The target is the Peptidase M15A C-terminal domain-containing protein from Alphaproteobacteria bacterium.

Target sequence: MKKTNNRISEHFNLWELTRSAIALRHGIPNIPAAREIERLTQLAKYILEPVRQNFAIPFSPSSGFRGPEVNRLAGSNPTSQHILGQAADFEIPTIANRTLADWIKDNLNFDQLILEFHQQDDPKSGWVHCSYRTHNNRKNCLIFDGRNYKEF

Starting nanobody, numbered sequentially along the chain: QVQLVESGGGLVQAGGSLRLSCAASGSDLKFLNMGWYRQAPGKQRELVAVIYTSGTTKYADSVEGRSTISSDNAKNTVYLQLSSLKPEDTAVYYCNAEPVGPGGSRGGKDYWGQGTQVTVSS

Co-folded model of the target and the binder:
Amino acid sequence: MKKTNNRISEHFNLWELTRSAIALRHGIPNIPAAREIERLTQLAKYILEPVRQNFAIPFSPSSGFRGPEVNRLAGSNPTSQHILGQAADFEIPTIANRTLADWIKDNLNFDQLILEFHQQDDPKSGWVHCSYRTHNNRKNCLIFDGRNYKEF
Amino acid sequence: QVQLVESGGGLVQAGGSLRLSCAASGSDLKFLNMGWYRQAPGKQRELVAVIYTSGTTKYADSVEGRSTISSDNAKNTVYLQLSSLKPEDTAVYYCNAEPVGPGGSRGGKDYWGQGTQVTVSS
Repeated sequence: MKKTNNRISEHFNLWELTRSAIALRHGIPNIPAAREIERLTQLAKYILEPVRQNFAIPFSPSSGFRGPEVNRLAGSNPTSQHILGQAADFEIPTIANRTLADWIKDNLNFDQLILEFHQQDDPKSGWVHCSYRTHNNRKNCLIFDGRNYKEF
Repeated sequence: QVQLVESGGGLVQAGGSLRLSCAASGSDLKFLNMGWYRQAPGKQRELVAVIYTSGTTKYADSVEGRSTISSDNAKNTVYLQLSSLKPEDTAVYYCNAEPVGPGGSRGGKDYWGQGTQVTVSS
């Protein structure tokens, strides 16, 4: 078993990008390979660090890398970008998720940006899912309200 | 907003059975990993059972063999059937929903019901 607690960027380490409540609950490992670690490093560099710098409030993603078994238990499809190390779910304390998502939309190059379980009449609701690819970022912006999607 | 309402708790004799219900609103069960947790006085909240959107289930060792978690998508409701109840099962039982969006469940952003008391007397 390899240590996974390495620093991958100024404010983010590998452990916080690979921790999983589902993995802990089931007693299963959640260990990225080198390729996923490289992608997490890119995600941190181009998404998480600019967000951290702009809002100047420490935060830690609630979910990053998900191995295939963890991903299946999380209810995500087998093509999820979390499996590839390309996505993170996060919020910033005291910052409304709508404000966070709008800033990312306006300022960063990303693949998918989703306000998950977000209610438009409650800007703080839900969480932010953001993904990054080294090529062909789509810049898709979606809100999922717990039943339906729409673009924003 | 996802909201959860538990029912079916109460007082029951040791060896008896109860069926707990959890009605969800604000989302559909296909987008929720649903679970039951319990907390006895002075103890930490612990998992009892979970049913994932895939249909896969998991039970705590303490209730395995005498509990069944199931879902009824048409009623947007999850059930926990408890049998062979023991005084040690006395607790407040909480329904839990782990949201599963397009990016999957993130873990840690759960919705909770207010709880229903189960009391098992000898």

All structures and binding outcomes here are computed, and none has been checked by experiment.

## Mutant 1: G101K

G101, in the binder's CDR3, lightly brushes target E116, F117, F144 and Y149. G101K is predicted to be severely damaging, so the starting design remains the running best. The mutant cannot be placed reliably on the target. A long, charged side chain may not fit where glycine approaches these aromatic rings.

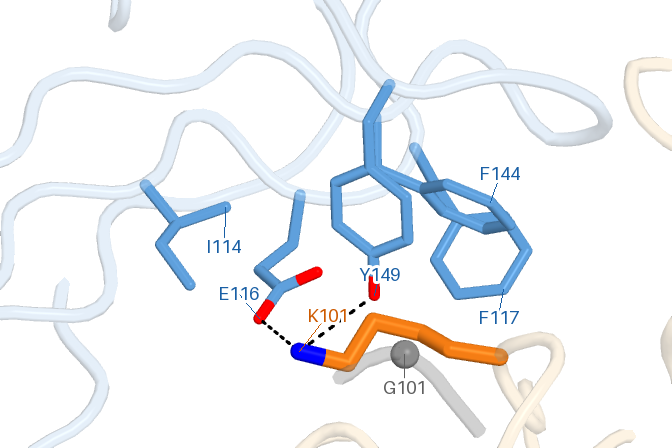
G101K, with the old residue in gray, the new one in orange, and target I114, E116, F117, F144 and Y149 in blue. Throughout, dashed lines are the polar contacts of just the one model drawn; a bond that most other predictions lack is treated as absent in the text.

## Mutant 2: F31L+V50N

F31 in CDR1 rests on target F144, while V50 in CDR2 has no steady partner. With F31L+V50N, predicted binding is stronger, and both substitutions are carried forward.

N50 hydrogen-bonds to target H26. L31 only grazes target F117, F144 and G146, and binder V2 and S27 lose their contacts. The new polar bond may outweigh the lost packing, but neither substitution is tested alone.

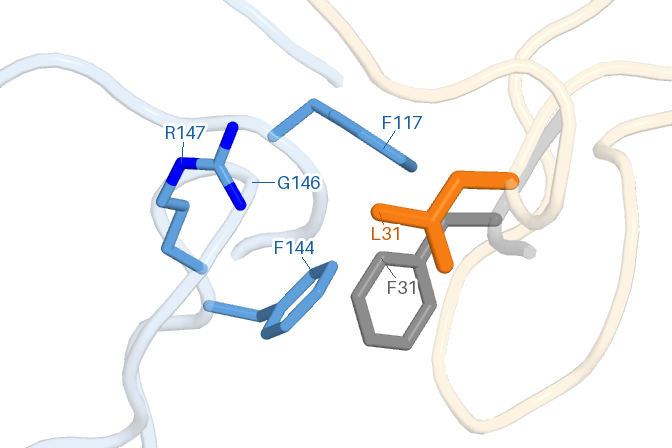
F31L beside target F117, F144, G146 and R147.

## Mutant 3: N33Y+G107H

N33 in CDR1 hydrogen-bonds to the backbone of target L73, and G107 in CDR3 just reaches target S62. N33Y+G107H brings a large predicted loss and is dropped. No dependable binding arrangement emerges. Either new ring could crowd the interface, but their effects cannot be separated.

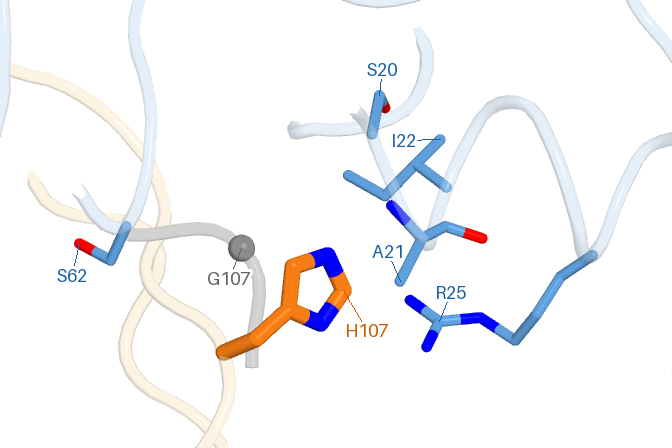
G107H with target I22, R25 and S62.

## Mutant 4: R106M

R106 in CDR3 forms a salt bridge with target E91, lies against D89 and W127, and bonds through its backbone to S62. Predicted affinity rises with R106M, which joins the running best.

M106 gives up the salt bridge, packs against target I22, and makes backbone hydrogen bonds to target S62 and D89. Other contacts shift, with binder Y52 also reaching target I22 and binder N33 losing its bond to target L73. Removing arginine may let the loop's backbone settle more favorably.

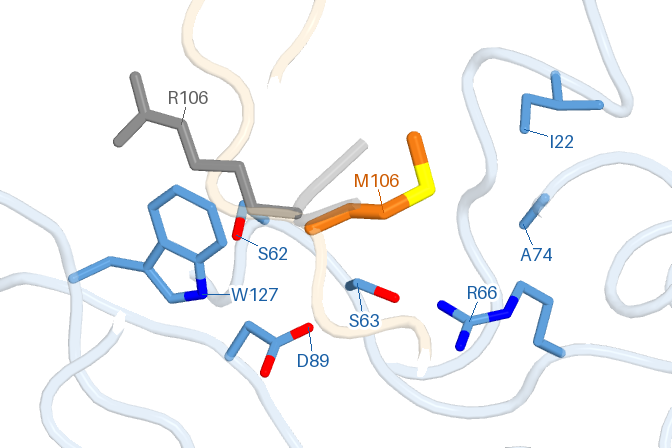
R106M among target I22, S62, D89 and W127.

## Mutant 5: Y52L

Y52 in CDR2 sits against target I22, H26 and L73 and hydrogen-bonds to R25 and H26. Predicted binding is weaker with Y52L, so tyrosine stays. Leucine keeps only the contact with target L73, and binder L47 loses target R25. The smaller, nonpolar side chain probably cannot replace a ring that spans two helices and offers a hydroxyl.

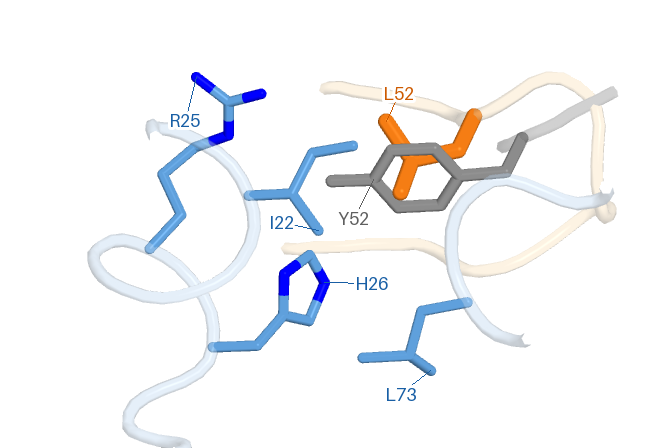
Y52L facing target I22, R25, H26 and L73.

## Mutant 6: K58P

K58 in CDR2 leans on target H26 and L73. K58P is predicted to be advantageous and is kept.

Proline touches the same residues, so its own contacts do not explain the result. Nearby, binder S54 gains packing against target A74 and binder T56 bonds to the backbone of target L73, although binder T53 loses a bond. In CDR3, the P102 backbone gains a bond to target N77. Proline's rigidity may favor a CDR2 shape that seats the nanobody better.

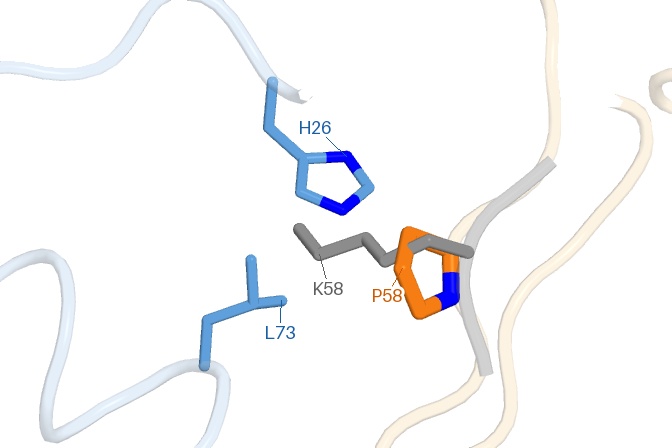
K58P next to target H26 and L73.

## Mutant 7: S105L

In the running best, CDR3 residue S105 nestles against target E116, W127 and H129, hydrogen-bonding to E116 and W127. Predicted affinity falls sharply with S105L, and serine is retained.

Leucine lies instead against target I22, R66 and A74, while binder S54 loses its hold on target L73 and A74. The serine site appears to need a small polar group, and hydrophobic contact elsewhere does not seem to compensate.

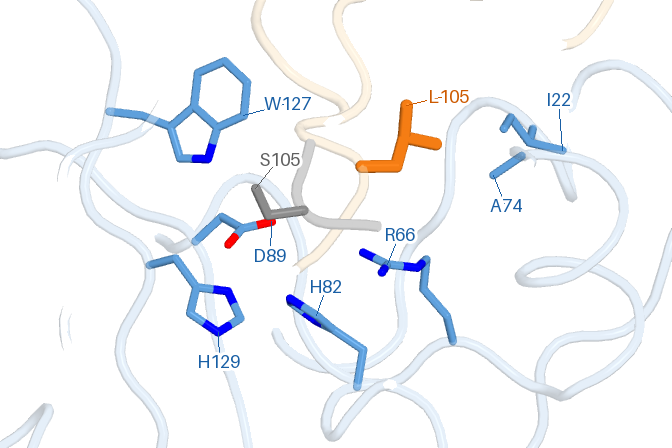
S105L with target I22, R66, A74, W127 and H129.

## Mutant 8: G107K+G108Q

Both CDR3 glycines meet target S62, G107 through a backbone hydrogen bond and G108 only faintly. By the model, G107K+G108Q is less likely to bind, and it is set aside.

K107 forms a salt bridge with target E91, bonds to the G126 backbone and touches W127, while Q108 rests on target S62. These added contacts do not account for the loss. Possible costs are the missing backbone bond at position 107 and reduced loop flexibility.

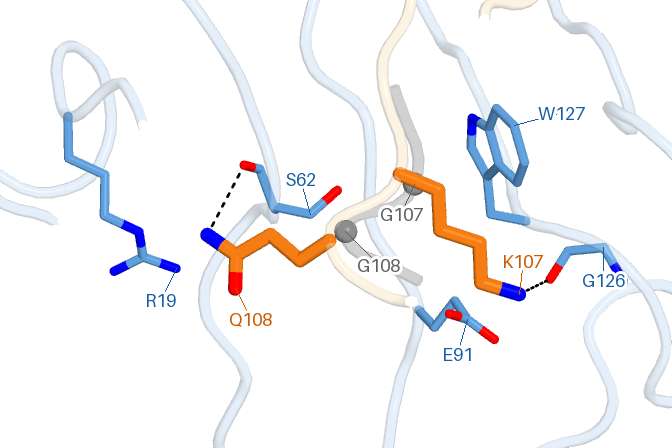
G107K+G108Q near target S62, E91, G126 and W127.

## Mutant 9: V100F+S105K

In CDR3, V100 skims target F117, and S105 bonds to target E116 and W127. V100F+S105K gives much weaker predicted binding, leaving the running best unchanged.

F100 packs against target G75 and S76, but K105 makes only glancing contacts, and binder M106 loses its backbone bond to target S62. Losing the serine's bonds is a plausible cause, as with S105L, though phenylalanine may contribute.

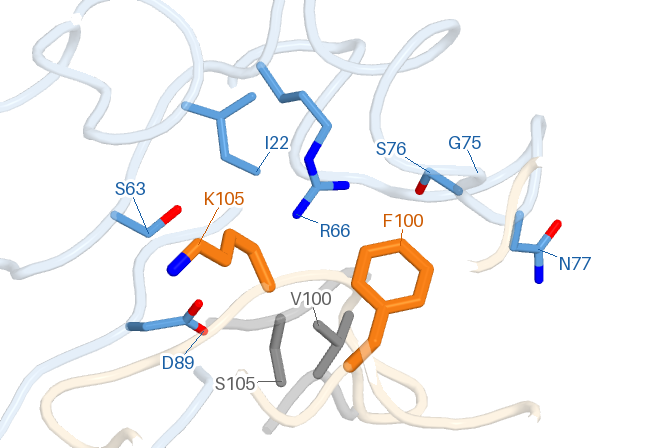
V100F+S105K with target S63, R66, G75, S76 and D89.

## Mutant 10: P99T

P99 in CDR3 lies against target F117 and W127. P99T is predicted to be tolerated, with no clear advantage, so proline stays. Threonine covers the same aromatic residues, although binder P102 loses its backbone bond to target N77. Compact packing may matter more here than the proline ring itself.

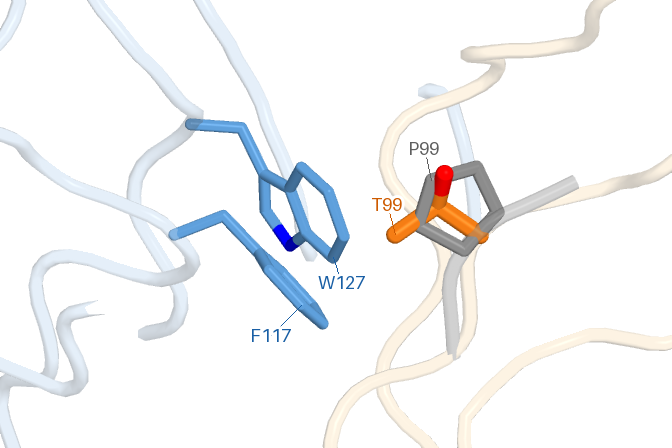
P99T against target F117 and W127.

## Mutant 11: V100L

V100L lengthens the CDR3 side chain that makes marginal contact with target F117. The result is a predicted loss, and valine is retained.

Leucine brushes target A74, G75, S76 and F117 without packing firmly. Binder T53 and M106 gain contacts, while binder S54 loses target A74. Extra bulk may nudge the neighboring loops out of position, which would also fit the mutant containing V100F.

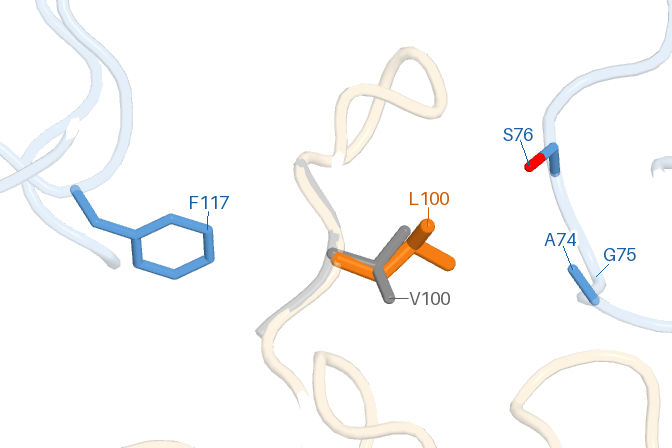
V100L beside target A74, G75, S76 and F117.

## Mutant 12: S105Y

S105Y puts an aromatic ring and its hydroxyl where serine contacts target E116, W127 and H129. The model finds this mutant far less likely to bind, and it is discarded.

Tyrosine lies against target I22 and A74, with backbone bonds to target R66 and A74. The serine's bonds vanish, and binder S54, T56 and P58 all lose contacts. A hydroxyl apparently helps only on a side chain short enough to fit.

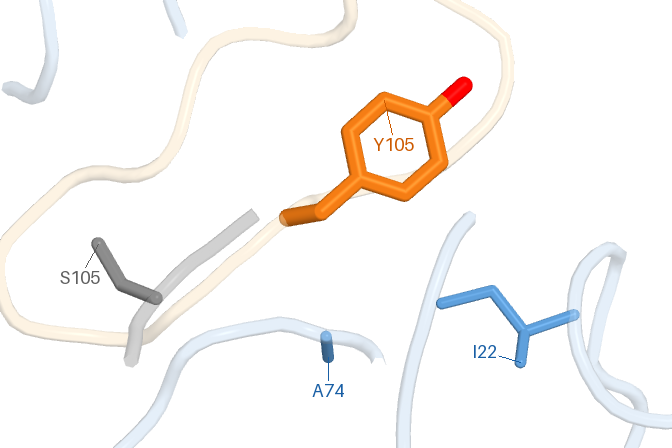
S105Y near target I22 and A74, with the old binder laid onto the new pose.

## Mutant 13: P58H

P58 in CDR2 contacts target H26 and L73. P58H causes a steep fall in predicted affinity, so proline remains.

Histidine packs against target R25 and H26 and leaves L73. Binder N50 switches its hydrogen bond from target H26 to R25, and framework residue Y37 loses its own bond to that arginine. Histidine probably disturbs this polar network while also removing proline's backbone restraint.

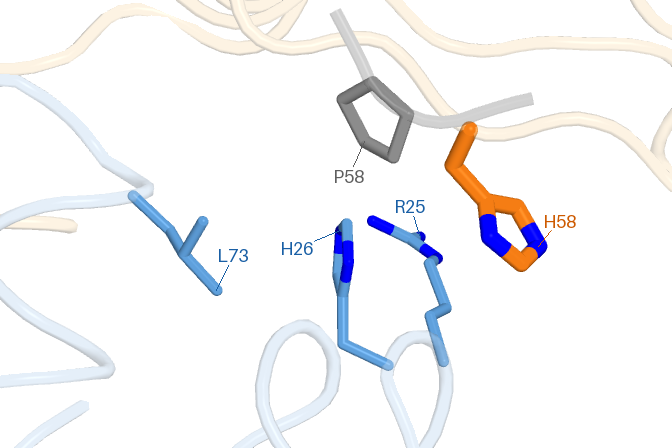
P58H with target R25, H26 and L73.

## Mutant 14: Y52L with P58 present

Y52L is now made in a design carrying P58, where Y52 packs against target I22, H26, L73 and A74 and bonds to R25 and H26. The predicted loss is large, and the substitution is not kept.

Leucine again holds only target L73. Binder L47 loses target R25 and binder N50 loses target H26, despite new contacts around target A74 and G75. Tyrosine seems to help position its neighbors as well as making its own contacts.

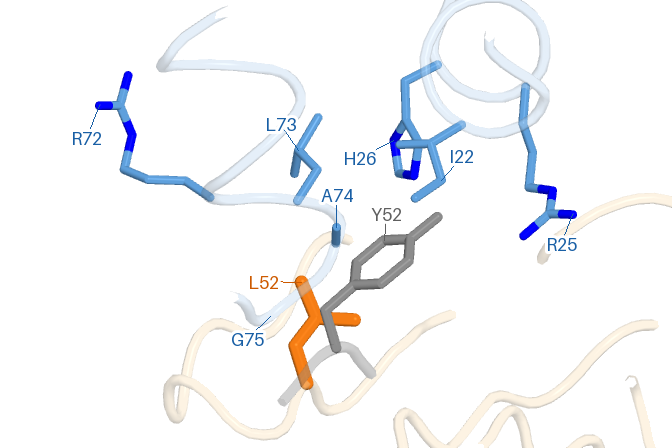
Y52L among target I22, R25, H26, L73, A74 and G75.

## Mutant 15: Y52F

Y52F removes only the hydroxyl from the CDR2 tyrosine that bonds to target R25 and H26. Predicted binding is much weaker, and Y52 stays. Phenylalanine still packs against target I22, L73 and A74, but the hydrogen bonds and the H26 packing are gone. With no other contacts changing, the hydroxyl is very likely central to this position's value.

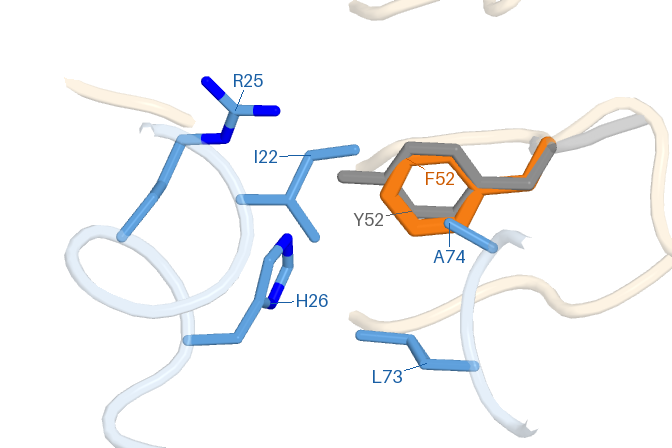
Y52F facing target I22, R25, H26, L73 and A74.

## Mutant 16: M106S

M106 in CDR3 touches target I22 and bonds through its backbone to target S62 and D89. M106S leaves predicted affinity about the same, and the running best keeps methionine. Serine loses the packing but preserves the backbone bonds. This suggests that the earlier R106M gain owes more to removing arginine and seating the backbone than to methionine's hydrophobic contact.

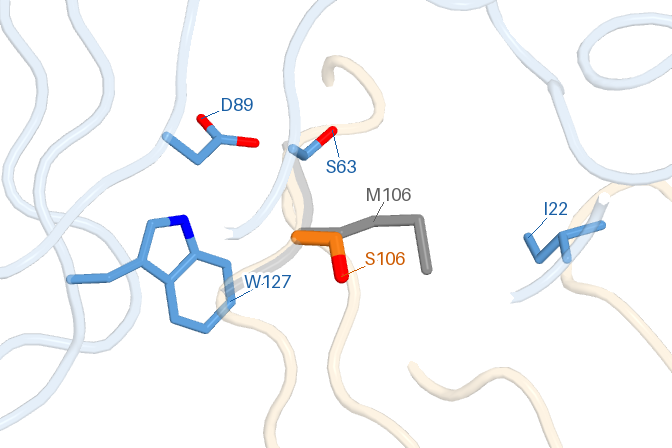
M106S near target I22, S63, D89 and W127.

## Mutant 17: P58L+S105V

P58 in CDR2 rests on target H26 and L73, and S105 in CDR3 fits against target E116, W127 and H129. P58L+S105V is predicted to be highly damaging and is not adopted. The model gives no trustworthy pose from which to read contacts. Leucine lacks proline's restraint and valine lacks serine's hydroxyl, so either or both could be responsible.

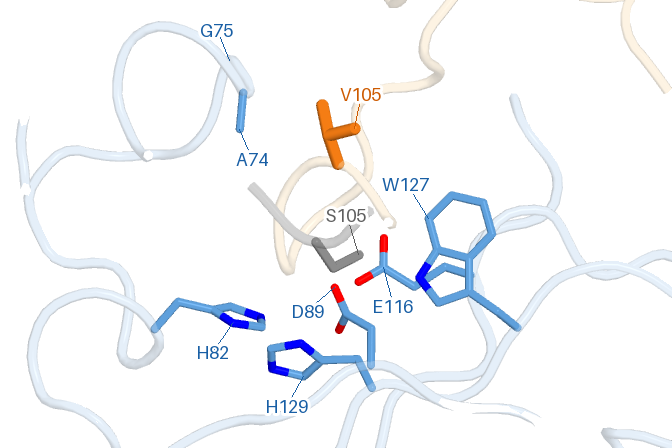
S105V with target H82, D89, E116, W127 and H129.

## The overall best design

The best design carries F31L+V50N+K58P+R106M. Its predicted binding is much stronger than that of the starting nanobody, and its interface is modeled with confidence.

Final sequence: QVQLVESGGGLVQAGGSLRLSCAASGSDLKLLNMGWYRQAPGKQRELVANIYTSGTTPYADSVEGRSTISSDNAKNTVYLQLSSLKPEDTAVYYCNAEPVGPGGSMGGKDYWGQGTQVTVSS

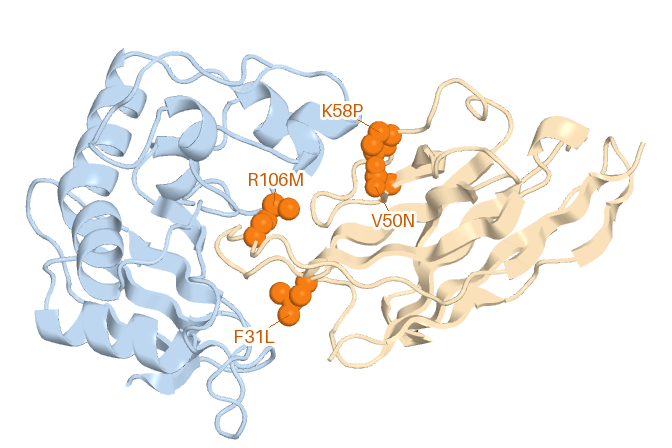
The final complex, with the target in pale blue, the binder in pale orange and the side chains that differ from the start as orange spheres.

## What the predictions favor

Against the target's helical patch of I22, R25, H26, L73 and A74, the predictions favor tyrosine at binder position 52, supplying both a ring and a hydroxyl, and proline at 58. Binder Y37, L47, N50, S54 and T56 support this patch, although the benefit of N50 is seen only together with L31.

In CDR3, they favor a small hydrogen-bonding side chain at 105, where serine meets target E116, W127 and H129. The backbone from binder P102 to G107 bonds to target N77, S80, R66, S62 and D89, and methionine or serine serves about equally at 106. Compact proline or threonine at 99 covers target F117 and W127. Binder L31 and P102 add packing around target F144, and binder K109 pairs with target E91.

The predictions argue against losing the hydroxyl at binder position 52, adding bulk at 100 or 105, and placing histidine at 58 or arginine at 106. They also favor keeping glycine at 101, 107 and 108, though the last two are changed only in paired substitutions. Across these mutants, preserving the close fit and hydrogen bonds of the loops appears to matter more than adding larger side chains or salt bridges.